Scientist: The target is a WD40 repeat domain-containing protein from Leptospira: MISSVEIINRPQSGEYKERIYDNDSAWKSADWSWVKFTNDNYDEWCGHFRGASYGAAISTSRNEILVLTSDCLYLLDTNVGNIIEIMESPQFKSITVSPQGDFILADSYHIQRLGKKLATMESINSPVEMDSIVFKEWVNDNLLIYCEEFTNWTRKLELQLNSKTWEIKILKSV
The starting binder is a nanobody: QVQLVESGGGLVQVGGSLRLSCVVSGSIFSLYSVGWYRQAPGKRREMVADIYSNGATYYAGSVKGRFTISRDNAKKTSYLQMNNVKPEDTGVYYCRLREKGPYWGQGTQVTVSS

Backbone model:
Amino acid sequence: MISSVEIINRPQSGEYKERIYDNDSAWKSADWSWVKFTNDNYDEWCGHFRGASYGAAISTSRNEILVLTSDCLYLLDTNVGNIIEIMESPQFKSITVSPQGDFILADSYHIQRLGKKLATMESINSPVEMDSIVFKEWVNDNLLIYCEEFTNWTRKLELQLNSKTWEIKILKSV
Amino acid sequence: QVQLVESGGGLVQVGGSLRLSCVVSGSIFSLYSVGWYRQAPGKRREMVADIYSNGATYYAGSVKGRFTISRDNAKKTSYLQMNNVKPEDTGVYYCRLREKGPYWGQGTQVTVSS
Repeated sequence: MISSVEIINRPQSGEYKERIYDNDSAWKSADWSWVKFTNDNYDEWCGHFRGASYGAAISTSRNEILVLTSDCLYLLDTNVGNIIEIMESPQFKSITVSPQGDFILADSYHIQRLGKKLATMESINSPVEMDSIVFKEWVNDNLLIYCEEFTNWTRKLELQLNSKTWEIKILKSV
Repeated sequence: QVQLVESGGGLVQVGGSLRLSCVVSGSIFSLYSVGWYRQAPGKRREMVADIYSNGATYYAGSVKGRFTISRDNAKKTSYLQMNNVKPEDTGVYYCRLREKGPYWGQGTQVTVSS
């Protein structure tokens, strides 16, 4: 059972047991990403994913792992890291996981919550039109988000997303 | 200079359907995301749907399942198919390129009658 995931730099030869996650997509970048998986027994191993790394997250409540690269979004099981689903050419640039184990994804303009399948994203309404979305830290059930206001890019915003109500509130603007 | 021309608006009954078009000129259309917006009387302009250059889509929660955004790069056109329309869908509909300047078209009026 996999208990943690970590994006790492390319490991030295022989440093980890290695598994290749090379999706057979029409678009293949020259970049690779390395994710260290740690099992419950503390065994460490490395997955190689095609594309530049954007994020990796584990949900114990879902028993699932997301790996986001420039090429694909991978949904893996926590049992042995087998692929459940792949989304090719995703628009997403970042991922996070809530304290309740919900996966939350962002592109430049929108924030979405993962449903049961990669095809079933749920929109999260925002009181402002966002651009350049950056996920920050979780404080309890609240995710801090930085963004710009679309069409008014000099206006910087700090937003809060609550992981129980799924409401976004404006904390302050600068 | 980028120009955007929306068309296809009109009067539609509650529960009916309407298809809007957005023709873009003066830009390499295929490089950019297209956003559809609407503005009801007395309200802020709000985002309705986006289609990215790679074909991925996003919908606001209020229209998801009822509206479908599409694009035809050869015709430099985006379409917004509006199904099962509601009174709150009344407004002026606009398109724009997301990554390209602050250009707006004239919009096309959609009026949902009960």
Where do they meet?

Colleague: On target strands bearing His110, Gln112, Ser123 and Glu148, and loops including Gln91, Asp107, Tyr109, Glu129, Phe150 and Trp153. Numbering is sequential, not an antibody scheme. Every structure and outcome here is a model prediction, not an experimental finding.

Scientist: Take p.Tyr52Leu + p.Ala56Arg, in CDR2. Tyr52 lies against target Gln91, Asp107 and Tyr109, hydrogen-bonding to Asp107; Ala56 touches Gln91. True or false: this mutant outperforms the start.

Colleague: False, it is predicted to bind far worse, with no reliable pose. Leucine lacks the ring and hydroxyl, and arginine may crowd Gln91.

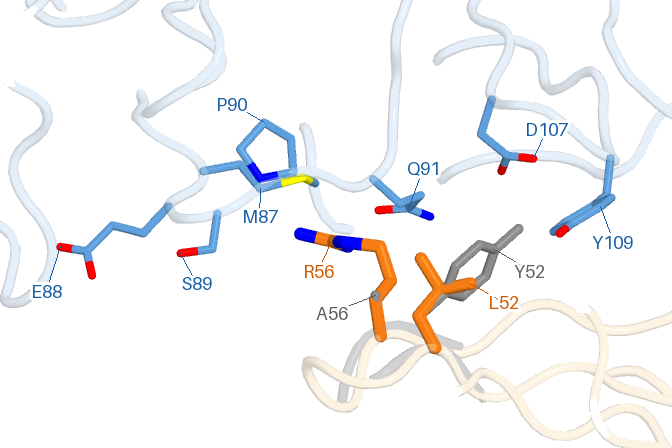
p.Tyr52Leu + p.Ala56Arg near target Gln91, Asp107 and Tyr109, with old side chains gray, new ones orange and target residues blue. Dashes in these pictures mark polar contacts in a single prediction; only those that persist from model to model count as bonds in the text.

Scientist: Next, p.Tyr52Glu + p.Tyr59Phe. Tyr59's backbone bonds to target Ser123. Better or worse?

Colleague: Far worse in the predictions, without a settled placement. Phenylalanine keeps that backbone, so I suspect glutamate, which would put negative charge beside target Asp107.

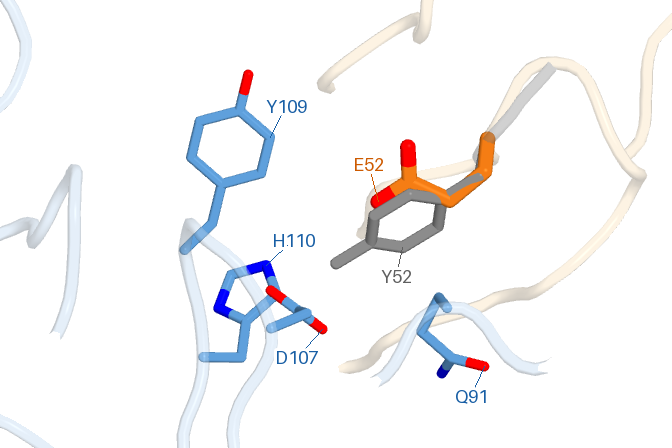
p.Tyr52Glu near target Gln91, Asp107 and Tyr109.

Scientist: Categorise p.Glu99Ile + p.Lys100Arg, in CDR3. Glu99 hydrogen-bonds to target Tyr109; Lys100 has no lasting partner.

Colleague: Predicted affinity-enhancing, and it becomes the running best. Ile99 only grazes target Phe150 and Trp153, while Arg100 forms a salt bridge with Glu148 and rests on Trp153. Arginine's flat, charged tip suits an acid beside a ring, though either mutation could contribute.

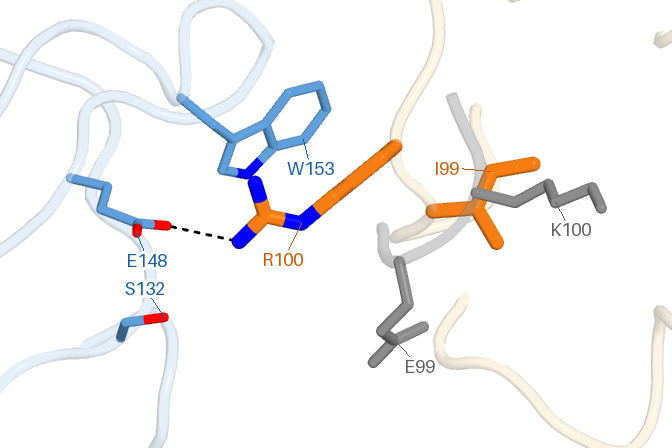
p.Glu99Ile + p.Lys100Arg near target Glu148 and Trp153.

Scientist: How does p.Tyr58Phe + p.Gly101Tyr rank? Tyr58 covers target His110, Gln112 and Ser123, bonding to Ser123; Gly101 brushes Trp153.

Colleague: Above the running best in predicted binding, so both carry forward. Phe58 keeps the packing without the bond, and Tyr101 still only brushes Trp153. Elsewhere, Arg100 adds a salt bridge to target Asp131, and the backbones of Met47 and Arg98 bond to target Glu129 and Tyr109, while Ala56 and Lys64 lose contacts. The gain may reflect this resettling.

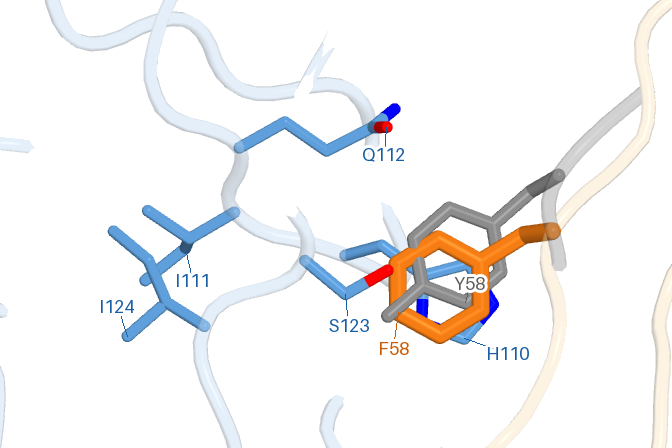
p.Tyr58Phe near target His110, Gln112 and Ser123.

Scientist: Would p.Asn54Val + p.Phe58Asn + p.Arg100Gln destabilise the complex? Asn54 bonds to target Ser89's backbone, and the others hold the contacts just described.

Colleague: Yes, severely, by prediction; no dependable pose emerges. A hydrogen-bonding side chain, a ring and a charge vanish together, so the blame can't be divided.

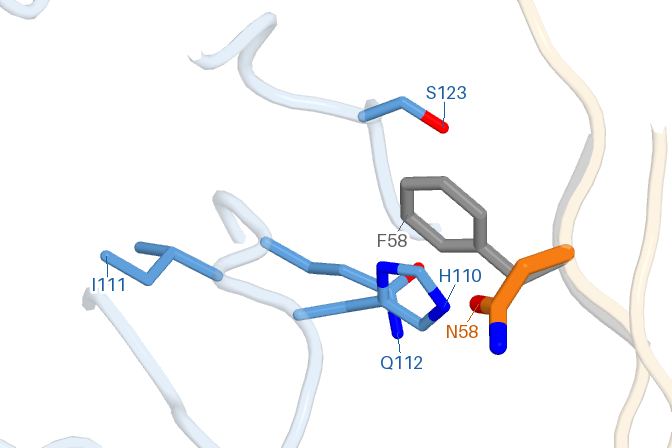
p.Phe58Asn near target His110, Gln112 and Ser123.

Scientist: Consider p.Asn54Tyr + p.Arg96Leu + p.Ile99Gln. Asn54 holds target Ser89, Arg96 leans on Phe150, and Ile99 skims Phe150 and Trp153. True or false: it beats the running best.

Colleague: False, modelled binding falls steeply and the placement is uncertain. Tyrosine may be too long for the backbone bond, and leucine removes a cation from beside an aromatic ring.

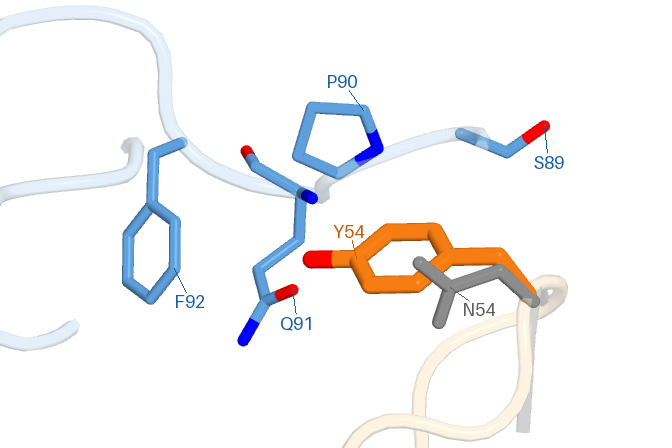
p.Asn54Tyr near target Ser89, Pro90 and Gln91.

Scientist: Should I order p.Tyr52Asn + p.Pro102Leu? Tyr52 now engages target Gln91 and Asp107; Pro102 lightly touches Thr151 and Trp153.

Colleague: Expected binding is much worse, with no clear pose. Asparagine can hydrogen-bond but probably lacks tyrosine's reach and surface. Losing proline could also loosen CDR3.

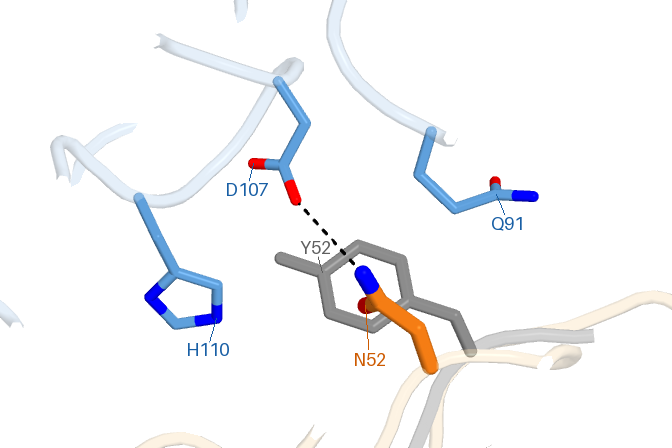
p.Tyr52Asn near target Gln91, Asp107 and His110.

Scientist: Categorise p.Asp50Leu + p.Tyr52Asn. Beside Tyr52's contacts, Asp50 touches and hydrogen-bonds to target His110.

Colleague: Strongly affinity-reducing, as computed, and unreliably placed. Leucine cannot accept histidine's hydrogen bond, but Asn52 recurs and might explain the drop alone.

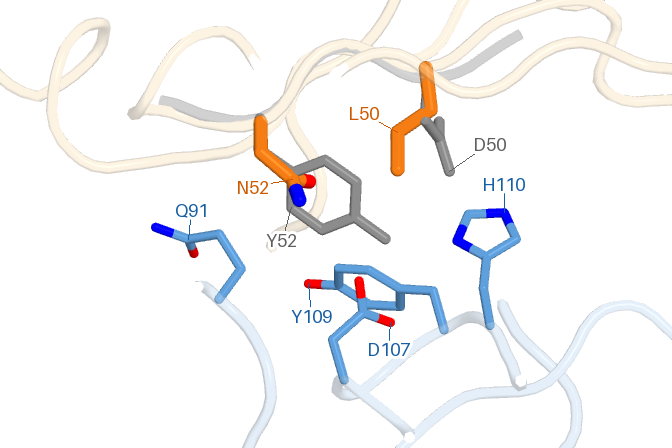
p.Asp50Leu + p.Tyr52Asn near target Asp107 and His110.

Scientist: Where does p.Phe58His + p.Arg98Val rank? Phe58 sits over target His110, Gln112 and Ser123; Arg98 lies along Tyr109 and Phe150, its backbone bonding to Tyr109.

Colleague: Far below the running best in the predictions, lacking a trustworthy pose. Histidine is smaller and more polar, and valine is probably too short to span both target rings.

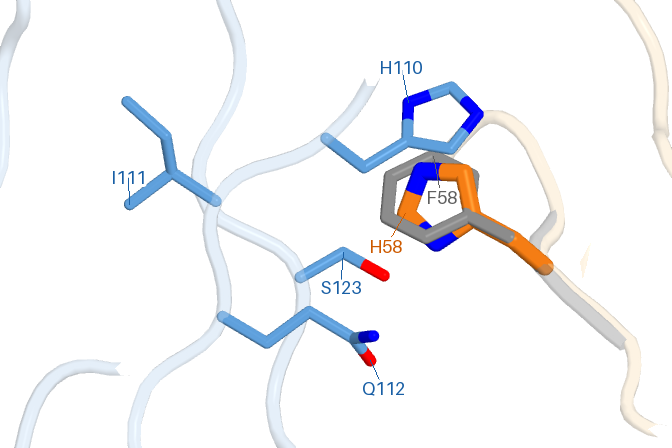
p.Phe58His near target His110, Gln112 and Ser123.

Scientist: Would p.Tyr52Ile + p.Phe58Asn destabilise the complex? These rings cover target Gln91 and Asp107, and His110, Gln112 and Ser123, respectively.

Colleague: Yes, heavily, in the model, which finds no convincing arrangement. Neither replacement offers a broad, flat face, which this patch seems to need.

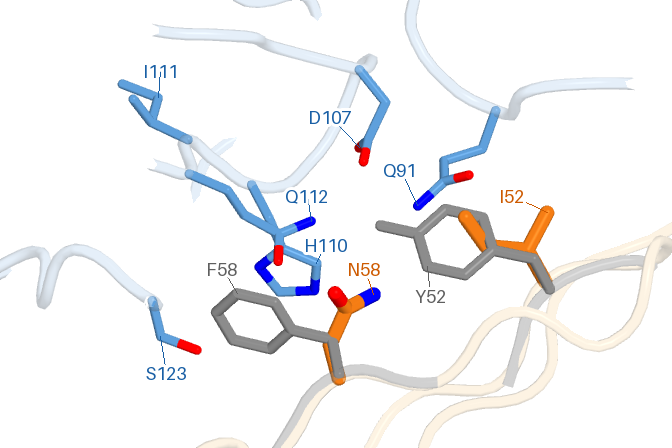
p.Tyr52Ile + p.Phe58Asn near target Gln91, Asp107 and His110.

Scientist: Now p.Asp50Thr + p.Phe58Met + p.Arg98Met. The first two residues meet target His110, the third Tyr109 and Phe150. True or false: this outperforms the running best.

Colleague: False, it is predicted to underperform badly, with its position unresolved. Methionine keeps some bulk but supplies neither ring nor charge, and threonine may bond less well to histidine.

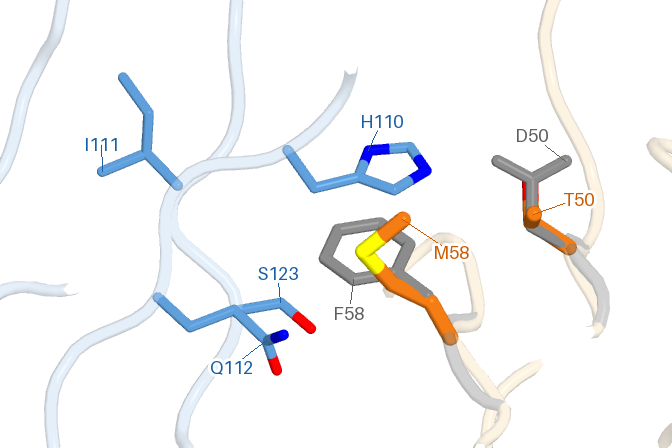
p.Asp50Thr + p.Phe58Met near target His110, Gln112 and Ser123.

Scientist: What about ordering p.Phe58Leu + p.Tyr101Asn? Phe58 has its usual strand contacts; Tyr101 just reaches target Trp153.

Colleague: Predicted binding drops sharply, leaving no firm pose. Position 101 touches so little that I suspect Leu58; being hydrophobic may not suffice there.

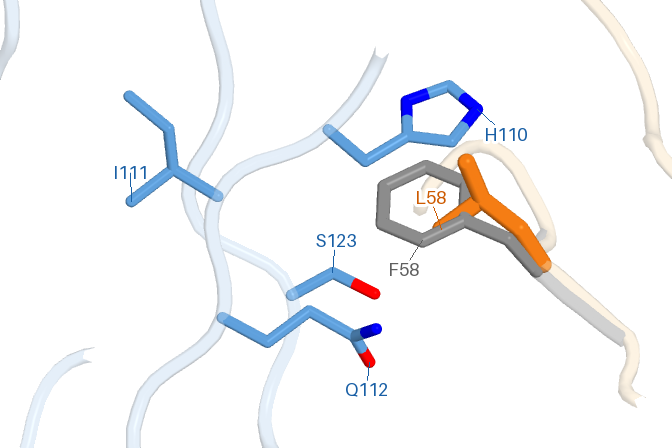
p.Phe58Leu near target His110, Gln112 and Ser123.

Scientist: Categorise p.Ile99Asn + p.Tyr101Leu. Both residues graze target Trp153, and Ile99 also Phe150.

Colleague: About affinity-neutral by prediction, so the running best stands. Asn99 grazes the same rings, Leu101 has no steady partner, and binder Trp104 leaves target Thr151. Both positions appear peripheral.

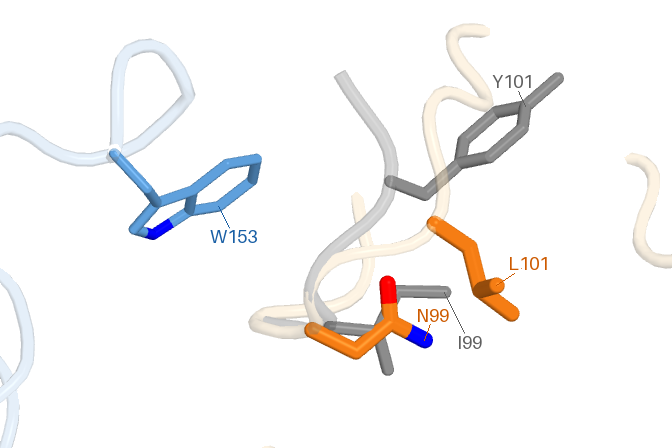
p.Ile99Asn + p.Tyr101Leu near target Trp153.

Scientist: Rank p.Ser33Pro + p.Phe58Tyr + p.Arg96Lys. Ser33, in CDR1, skims target Tyr109; Phe58 covers His110, Gln112 and Ser123; Arg96 rests on Phe150.

Colleague: Above the running best in modelled binding, and all three are kept. Pro33 presses on Tyr109, and Lys96 meets Phe150 and Thr151. Tyr58 stays on His110 and Gln112, now hydrogen-bonding to target Gln91 and Asp107. Tyr52 gains His110 and Pro102 settles on Trp153, while Asp50 loses its His110 packing and Arg100 its Asp131 bridge. The new packing and bonds plausibly help, but the hydroxyl can't claim the credit: an earlier mutant improved while losing it.

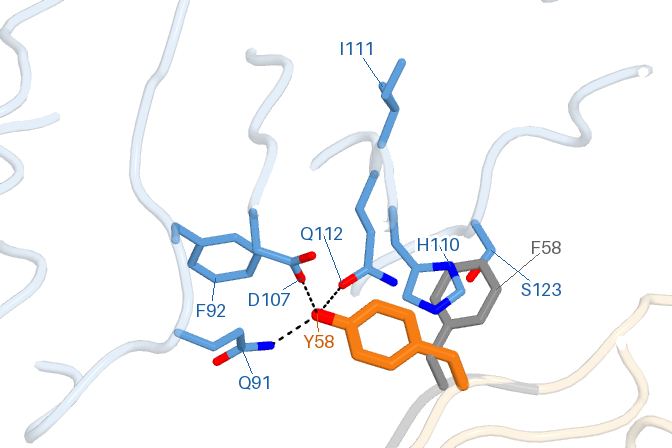
p.Phe58Tyr near target Gln91, Asp107, His110 and Gln112.

Scientist: Would p.Pro33Arg + p.Asp50Arg destabilise the complex? Pro33 contacts target Tyr109, and Asp50 still bonds to His110.

Colleague: Yes, a large loss is predicted, with no credible pose. Two long cations may crowd this spot, and arginine cannot replace aspartate as an acceptor.

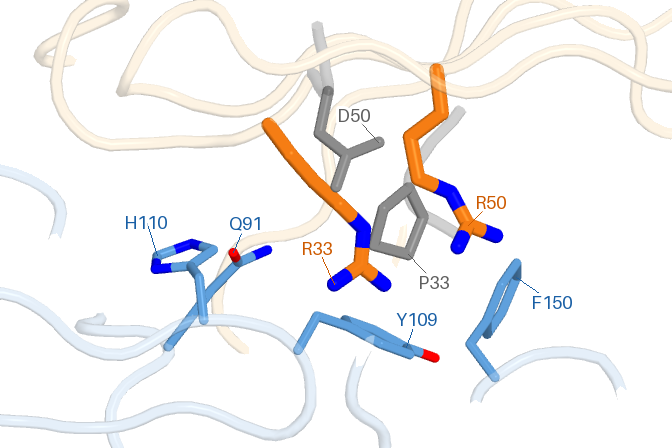
p.Pro33Arg + p.Asp50Arg near target Tyr109 and His110.

Scientist: Try p.Tyr58Trp + p.Ile99Leu. Tyr58 bonds to target Gln91 and Asp107 while covering His110 and Gln112; Ile99 brushes Phe150 and Trp153. True or false: it beats the running best.

Colleague: False, computed binding is far weaker, though a pose survives. Trp58 covers His110, Gln112 and Ser123 but bonds to Ser123 instead; Leu99 brushes only Phe150. Binder Tyr37, Ala56 and Tyr59 gain contacts, while Tyr37 leaves target Phe150, Lys96 leaves Thr151 and Arg98 loses its backbone bond. The larger ring may shift the binder, but the contacts don't fully explain so large a drop.

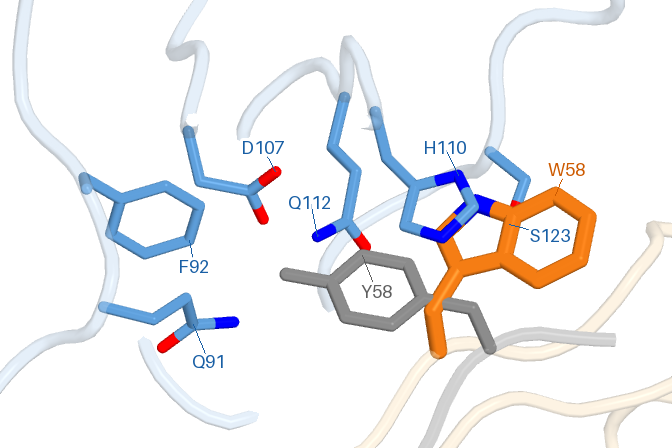
p.Tyr58Trp near target Gln91, His110, Gln112 and Ser123.

Scientist: Is p.Asp50Glu + p.Arg100Asn worth ordering? Asp50 bonds to target His110; Arg100 pairs with Glu148 and lies on Trp153.

Colleague: Predicted binding is much worse, with no well-defined pose. Glutamate keeps the charge but may overreach, and asparagine cannot form the salt bridge.

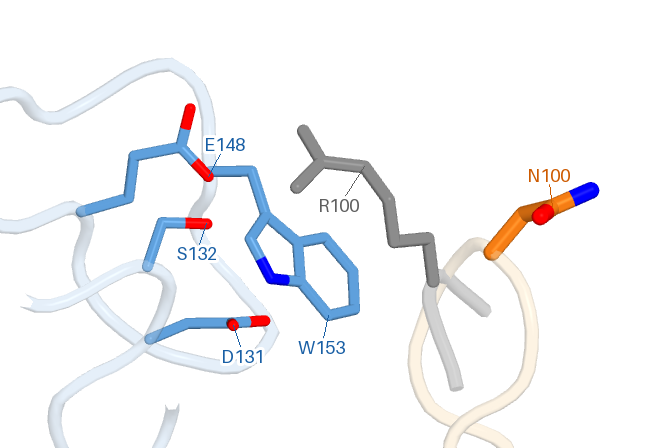
p.Arg100Asn near target Glu148 and Trp153.

Scientist: Which design comes out best overall?

Colleague: The one carrying p.Ser33Pro + p.Arg96Lys + p.Glu99Ile + p.Lys100Arg + p.Gly101Tyr, with Tyr58 restored. It is predicted to bind far better than the start, with moderate confidence in the interface: QVQLVESGGGLVQVGGSLRLSCVVSGSIFSLYPVGWYRQAPGKRREMVADIYSNGATYYAGSVKGRFTISRDNAKKTSYLQMNNVKPEDTGVYYCKLRIRYPYWGQGTQVTVSS

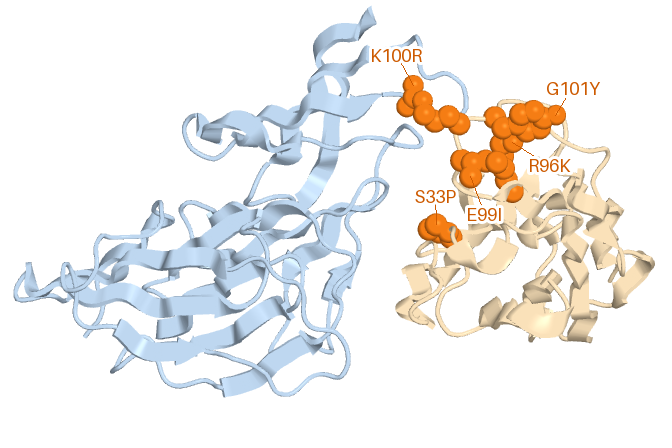
The final complex, with the target pale blue, the binder pale orange and side chains differing from the start as orange spheres.

Scientist: So what does this target want?

Colleague: The predictions favor a binder with Tyr52, and tyrosine or phenylalanine at 58, laid over target Gln91, Asp107, His110 and Gln112. They favor short polar partners too: Asp50 for target His110 and Asn54 for the Ser89 backbone.

In CDR3 they favor long cations: lysine or arginine at 96 against target Phe150, Arg98 across Tyr109 and Phe150 with a salt bridge to Glu129, and Arg100 at Glu148 and Trp153. Compact Pro33 suits target Tyr109, while binder positions 99 and 101 look more permissive.

They disfavor non-aromatic residues at 52, smaller residues or tryptophan at 58, replacing Asp50 or Asn54, and removing the CDR3 cations. Every mutant combines mutations, so each single-position preference remains an inference.